Fitting a minibinder to a Microbacterium monooxygenase

How does a small protein grip a surface that is partly oily and partly charged? This site on the antibiotic biosynthesis monooxygenase of an unclassified Microbacterium mixes hydrophobic side chains with glutamates and arginines, spread over helices, strands and loops. Burying hydrocarbon is generally favorable, but a polar group stripped of water needs a new partner.

The target sequence: MTPLSLTVGATVIWVQLRVRPAEEARFRAAAATLAERSLAEEVGCLQYDVVSLDEASCRYSIYEVYADEAALAAHRAAPHYAEWEAMAPSFFEEGGASIRIGVRMVPPSV

The starting binder, 65 residues long: NMTETELMIFADRSFGTPNEREAFEELLKLAKKKKEKSAIKLIKKSLKEGDYDPIPQIFGYLFIA

Backbone model:
């Protein structure tokens, strides 16, 4: 069976976060570790950006790109993800996290 | 039984399709297992009203970026 040619890009995770000010230093350190380990240790993690949106309100975004859904599953099964998951509930304001999933667009064939 | 990642993907694929309600029922089971009170409340409201737009906030409670 010939694999289907995919014109859409990799799997994208787009996260918006409101971080509790008292936890911001711990969040920054933990997020940096997660980003570094994901990029270094996961062949399928193509991009992992932690972005400060507004210093005064401690708002952040994380933009993650995985080769495919299997790579996303591998990311979420990794030891460095487990370490992040254990800490992360303490970082955020109530209702302060939102997560979207998508497929990175390729340029249209024009 | 779906893993958490499989459920995350299934629910995302189901948004905007006839499968939305089934996906939210599965998200509710996970929210109850995790004892995530805010997610439970939000999912139940979505199911009652047929309004599935809060999926990113539900994902934020359940899946931790």
């Amino acid at each position: 069976m010939t694999p289907l040619s995919l014109t859409v890009g990799a799997t994208v995770i787009w996260v918006q976060l409101r971080v509790r000010p008292a936890e911001e230093a711990r969040f920054r350190a933990a997020a940096a570790t997660l980003a570094e380990r994901s990029l270094a240790e996961e062949v399928g993690c193509l991009q992992y950006d932690v972005v400060s949106l507004d210093e005064a309100s401690c708002r952040y975004s994380i933009y993650e790109v995985y080769a495919d859904e299997a790579a996303l599953a591998a990311h979420r099964a990794a030891p460095h993800y487990a370490e992040w998951e254990a800490m992360a509930p303490s970082f955020f304001e109530e209702g302060g996290a939102s997560i979207r999933i998508g497929v990175r667009m390729v340029p249209p064939s024009v | 039984n779906m893993t958490e990642t499989e459920l995350m993907i299934f629910a995302d694929r189901s948004f905007g399709t006839p499968n939305e309600r089934e996906a939210f029922e599965e998200l509710l089971k996970l929210a109850k297992k995790k004892k995530e009170k805010s997610a439970i409340k939000l999912i139940k409201k979505s199911l009652k009203e047929g309004d599935y737009d809060p999926i990113p906030q539900i994902f934020g409670y359940l899946f931790i970026a």

Every structure and outcome here is computed by a prediction model, and no binding has been measured. Each candidate is made by editing the incumbent, the best binder so far.

What happens with leucine in place of Phe59, alanine in place of Gly60 and isoleucine in place of Ala65? Predicted binding is reduced. Ala60 and the terminal Ile65 gain packing, both reaching the target's Ile99. However, position 59, in the binder's fourth helix, gives up target Ile101, and the first helix loses contacts with target Leu72 and Arg76, which may outweigh the gains.

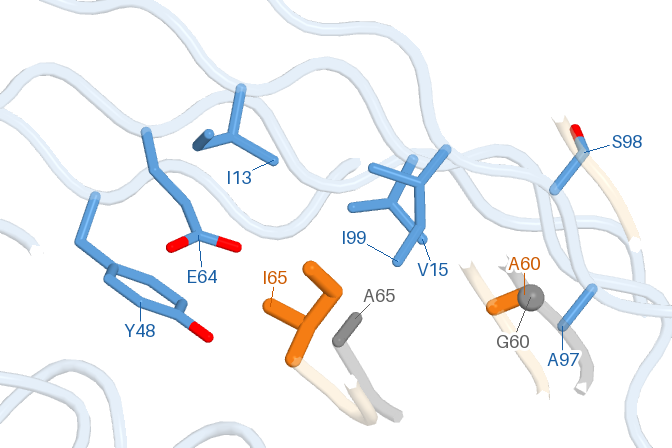
Isoleucine at 65 and alanine at 60 near target Val15, Glu64 and Ile99, with old side chains gray, new ones orange and target residues blue. Throughout, dashed lines are the polar contacts of just the one model drawn; some don't hold up in repeat predictions, and the text doesn't count them.

What about glutamate in place of Pro56 and tyrosine in place of Ile64? Predicted binding is essentially unchanged, so the incumbent stays. Glu56 keeps proline's backbone hydrogen bond to target Ile99 and adds a salt bridge to Arg100. In the binder's tail, Tyr64 rests against target Glu85, Ala88 and Pro89, where isoleucine made little contact. These additions bring no evident benefit.

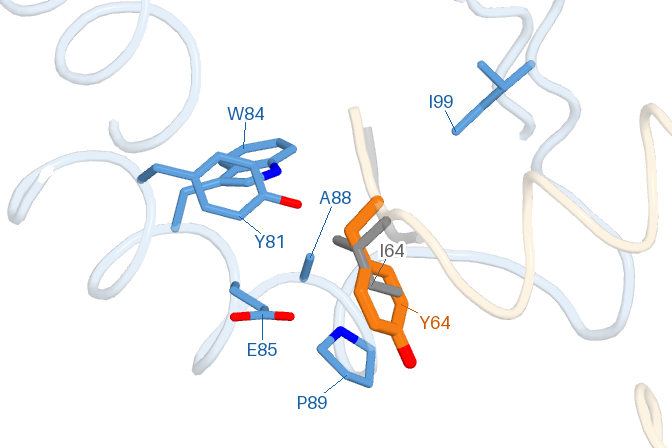
Tyrosine at 64 near target Trp84, Glu85, Ala88 and Pro89.

How do methionine in place of Phe59, tryptophan in place of Phe63 and asparagine in place of Ile64 fare? They come out behind in the prediction. Met59 still reaches target Ile101, Trp63 adds broad packing, and Asn64 hydrogen-bonds to target Tyr81 and Trp84. The binder's Met8 loses Ile101, but the contacts do not clearly explain the decline.

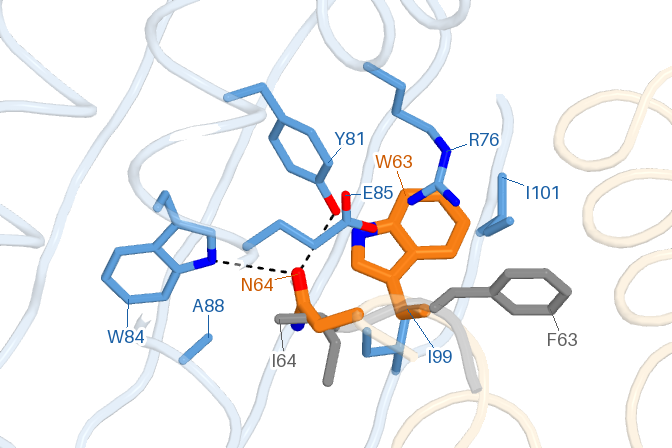
Tryptophan at 63 and asparagine at 64 near target Arg76, Tyr81 and Trp84.

And serine in place of Arg13, with isoleucines in place of Tyr61 and Ala65? This candidate is predicted to bind more weakly. Serine loses arginine's salt bridge to target Glu69, and Ile61 cannot make tyrosine's hydrogen bonds to target Glu94 and Gly95. The binder's Ser38 also releases Glu94. New packing by Ile65 apparently fails to compensate.

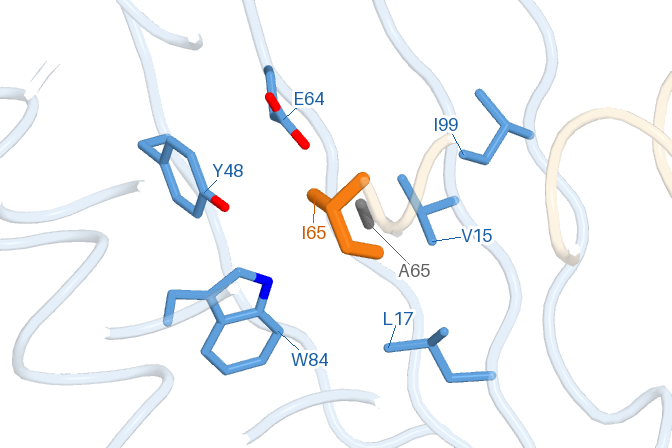
Isoleucine at 65 near target Val15 and Glu64.

What follows from proline in place of Asp12 and lysine in place of Ala65? Predicted binding is greatly reduced, and the binder cannot be placed reliably. In the incumbent, Asp12 lies against target Ile101, while Ala65 has no stable partner. Proline lacks a backbone amide hydrogen and may disrupt the first helix, though the lysine could also be responsible.

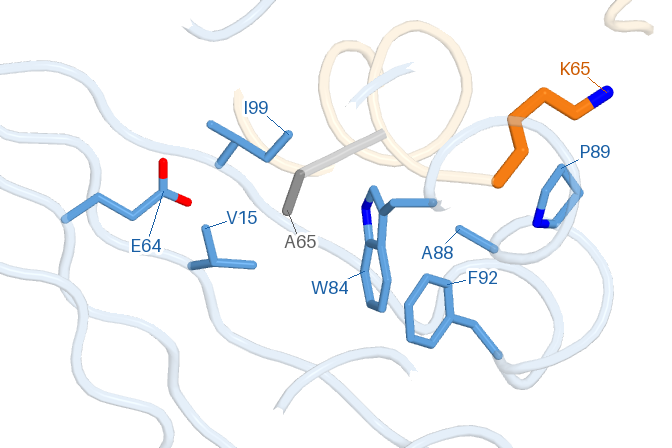
Lysine at 65, overlaid on the incumbent's pose, near target Val15, Glu64 and Trp84.

What if we put valine in place of Met8 and lysine in place of Phe63? The pair is predicted to be very harmful, leaving no trustworthy arrangement to inspect. Met8 had spanned target Arg76 and Ile101, and Phe63 had bonded through its backbone to target Arg76 and Tyr81. Valine may be too short, and lysine may be repelled by the arginine.

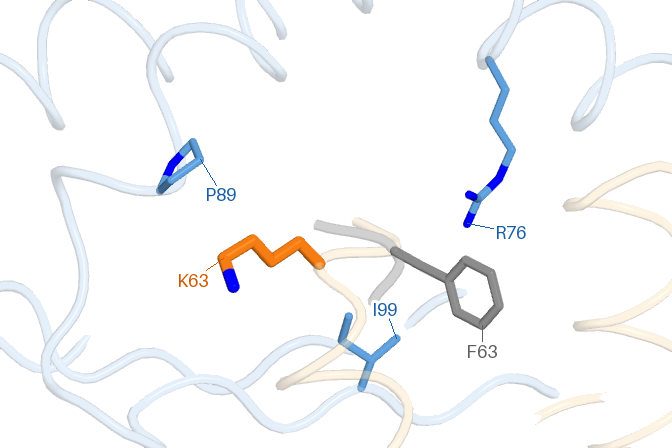
Lysine at 63 near target Arg76, Pro89 and Ile99.

How does the site receive isoleucine in place of Phe59 and tyrosine in place of Phe63? The candidate is predicted to bind more weakly. Position 59 shifts from target Ile101 to Ile99, and position 63 keeps its backbone bond to target Arg76 but loses Tyr81. The first helix sheds the same contacts as in the Leu59 candidate, suggesting that edits here affect how the whole binder sits.

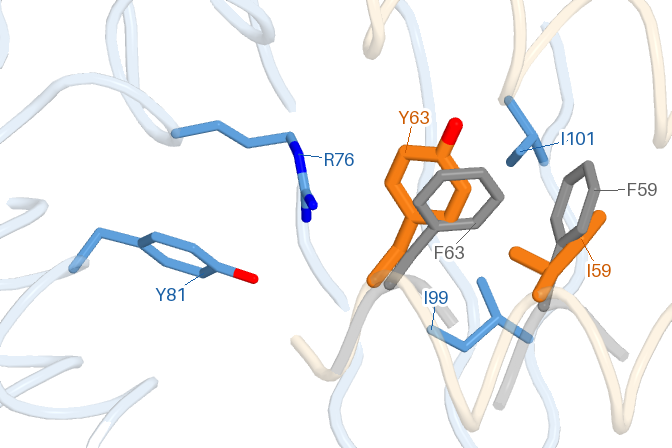
Tyrosine at 63 and isoleucine at 59 near target Arg76, Tyr81, Ile99 and Ile101.

What of valine in place of Lys34 and tryptophan in place of Phe59? They come out far behind in the prediction, with the binder's placement uncertain. Lys34, in the second helix, had only grazed target Glu85. Tryptophan may be too bulky beside target Ile101, although the two edits cannot be separated.

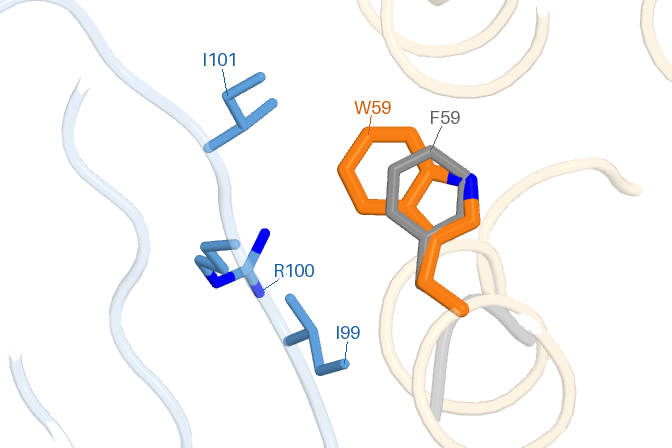
Tryptophan at 59 near target Ile99, Arg100 and Ile101.

Suppose histidines stand in place of Ile9 and Gly60: what then? Predicted binding is sharply reduced, and no dependable complex emerges. Ile9 had packed against target Glu69 and Leu72, while Gly60 skimmed the target strand from Ala97 to Ile99. A polar ring may suit the first spot poorly and crowd the second.

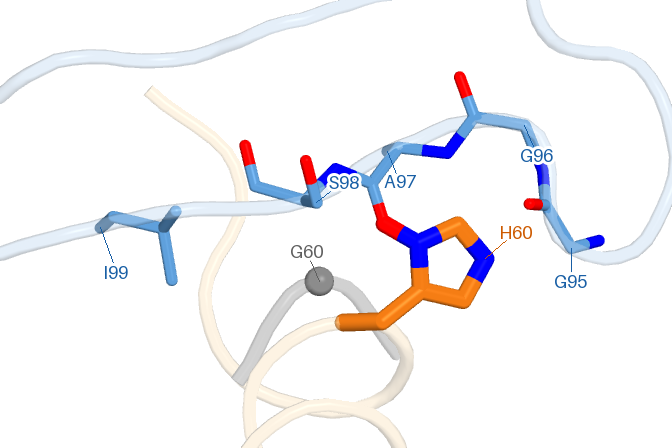
Histidine at 60 near target Ala97, Ser98 and Ile99.

What do threonine in place of Ile9 and glutamates in place of Phe59 and Phe63 do? The candidate is predicted to bind far more weakly, and its contacts cannot be trusted. Three hydrophobic side chains become polar at once, and a carboxylate would plausibly be costly to bury against target Ile101.

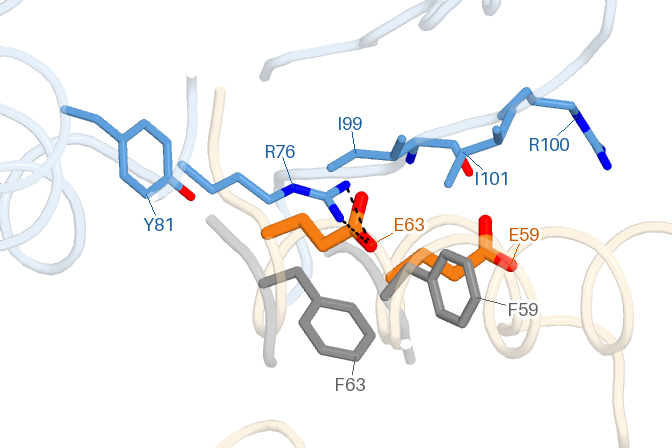
Glutamates at 59 and 63 near target Arg76, Tyr81 and Ile101.

Where do isoleucine in place of Arg13 and aspartate in place of Phe59 leave us? Far behind in the prediction, again without a reliable structure. Isoleucine cannot form the salt bridge to target Glu69, and aspartate offers little hydrocarbon to target Ile101. Either loss could matter.

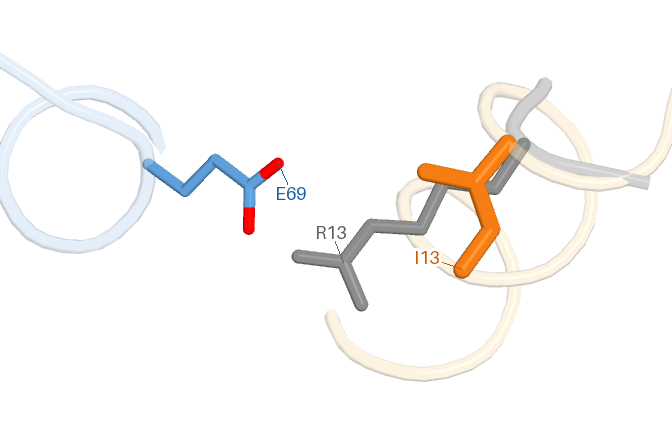
Isoleucine at 13, overlaid on the incumbent's pose, near target Glu69.

How about phenylalanine in place of Met8 and tyrosine in place of Ile64? The pair is predicted to be harmless but no improvement, so the starting design remains the incumbent. Phe8 leaves target Arg76, keeps Ile101 and adds Ile13, Leu72 and Ile99, while Tyr64 again reaches target Ala88 and Pro89. The binder's Phe59 loses Ile101, so packing may simply be redistributed.

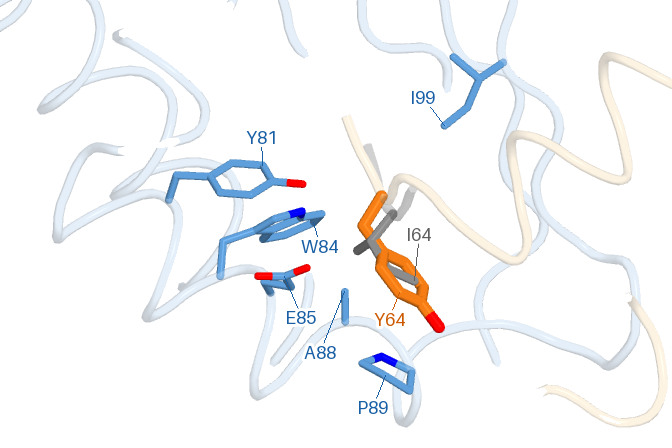
Tyrosine at 64 beside target Trp84, Ala88 and Pro89.

What comes of asparagine in place of Asp12 and alanine in place of Pro54? This candidate is predicted to bind more tightly and becomes the incumbent. Asn12 keeps the packing against target Ile101 and adds a hydrogen bond to its backbone, plausibly because an amide can donate as well as accept. The binder's Ile64 also gains packing against target Trp84 and Ala88. Loop position 54 has no lasting target contact before or after, but could contribute indirectly.

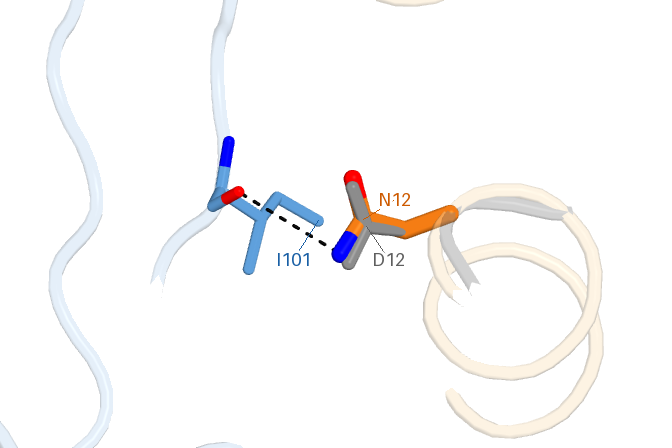
Asparagine at 12 beside target Ile101.

From there, what about leucine in place of Ile9, lysine in place of Arg13 and leucine in place of Ile55? Predicted binding is improved, and all three edits carry forward. Lys13 preserves the salt bridge to target Glu69, which Leu9 still touches while losing target Leu72. Position 55 stays off the interface, and the binder's Ile64 loses contacts with target Arg76 and Trp84. The contacts do not explain the gain, though leucine's greater preference for helices might.

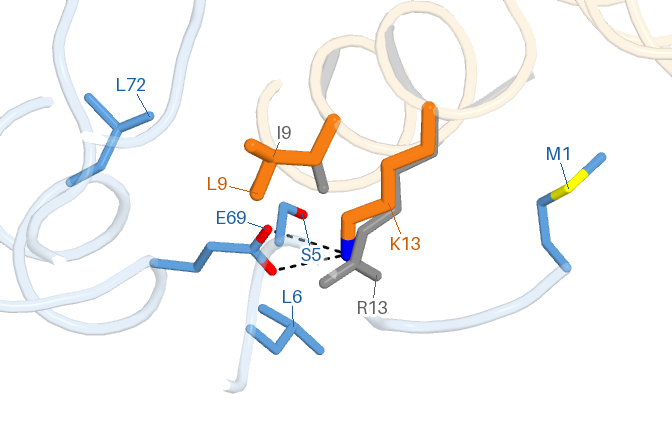
Leucine at 9 and lysine at 13 near target Glu69 and Leu72.

What is the effect of glutamine in place of Phe15 and tryptophan in place of Phe24? The pair is predicted to be helpful and joins the incumbent. Neither position, one in a loop and one in the second helix, holds a target contact before or after. The benefit may arise within the binder's own fold.

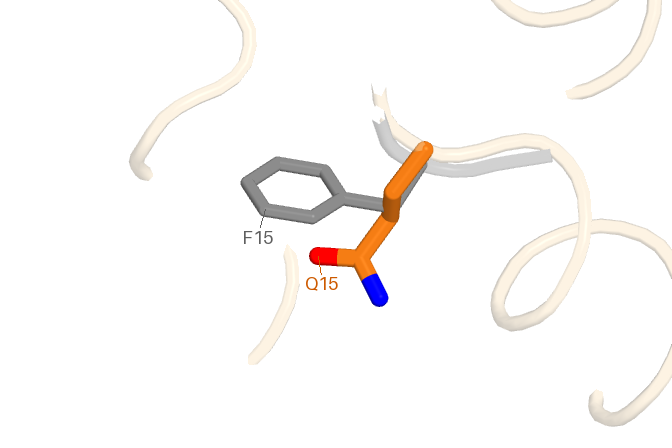
Glutamine at 15, with no target residue near enough to draw.

And aspartate in place of Glu4, histidine in place of Phe63 and leucine in place of Ala65? Predicted binding is greatly reduced. Position 4 no longer sits close to the like-charged target Glu85, but the tail rearranges. His63 bonds through its backbone to target Tyr81 instead of Arg76, and Ile64 loses target Phe92. Leu65 gains packing but trades backbone bonds to target Tyr48 and Trp84 for Arg76 and Tyr81. The earlier tail arrangement may fit better.

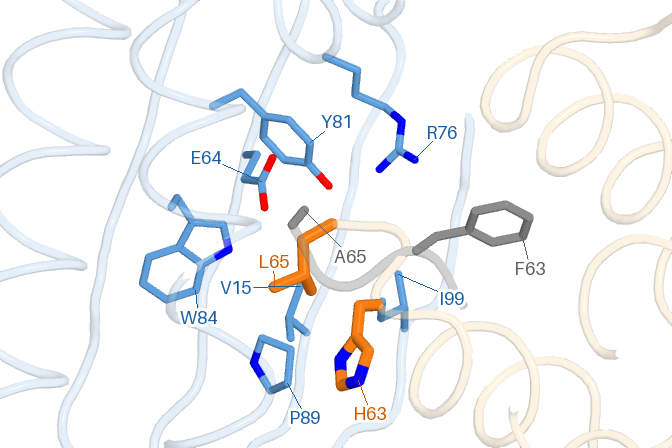
Leucine at 65 and histidine at 63 near target Val15, Arg76, Tyr81 and Trp84.

The best design therefore carries Leu9, Asn12, Lys13, Gln15, Trp24, Ala54 and Leu55. It comes out far ahead of the start in the prediction, with a confidently modelled interface.

Its sequence: NMTETELMLFANKSQGTPNEREAWEELLKLAKKKKEKSAIKLIKKSLKEGDYDALPQIFGYLFIA

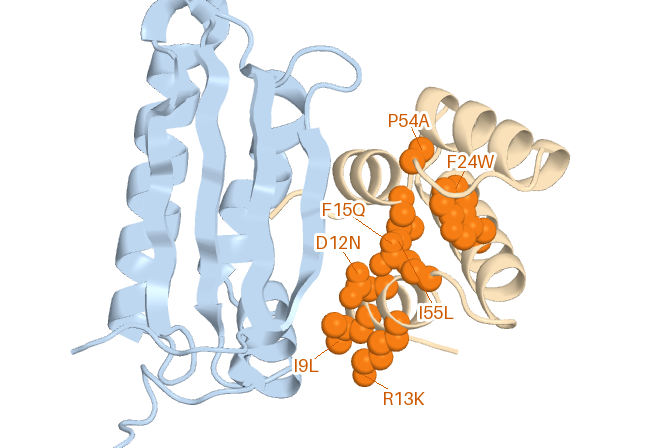
The final complex, with the target pale blue, the binder pale orange and side chains that differ from the start as orange spheres.

What, then, does this target want? In the binder's first helix, the predictions favor Thr5 and a large hydrophobic residue at 8, leucine at 9 and a positive charge at 13 beside target Glu69, and an amide at 12 facing the backbone of target Ile101. In the fourth helix, they favor a backbone bond from 56 to target Ile99, phenylalanine at 59 over Ile99 and Ile101, and tyrosine at 61, which joins the binder's Ser38 in bonding to target Glu94. The tail, ending in a small alanine, attaches mainly through its backbone.

The predictions argue against replacing Phe59, Phe63 or Ala65, enlarging Gly60, putting proline at 12 or making position 9 polar, although each warning comes from edits made in combination. Extra contacts alone do not ensure tighter predicted binding, and positions away from the interface deserve attention too.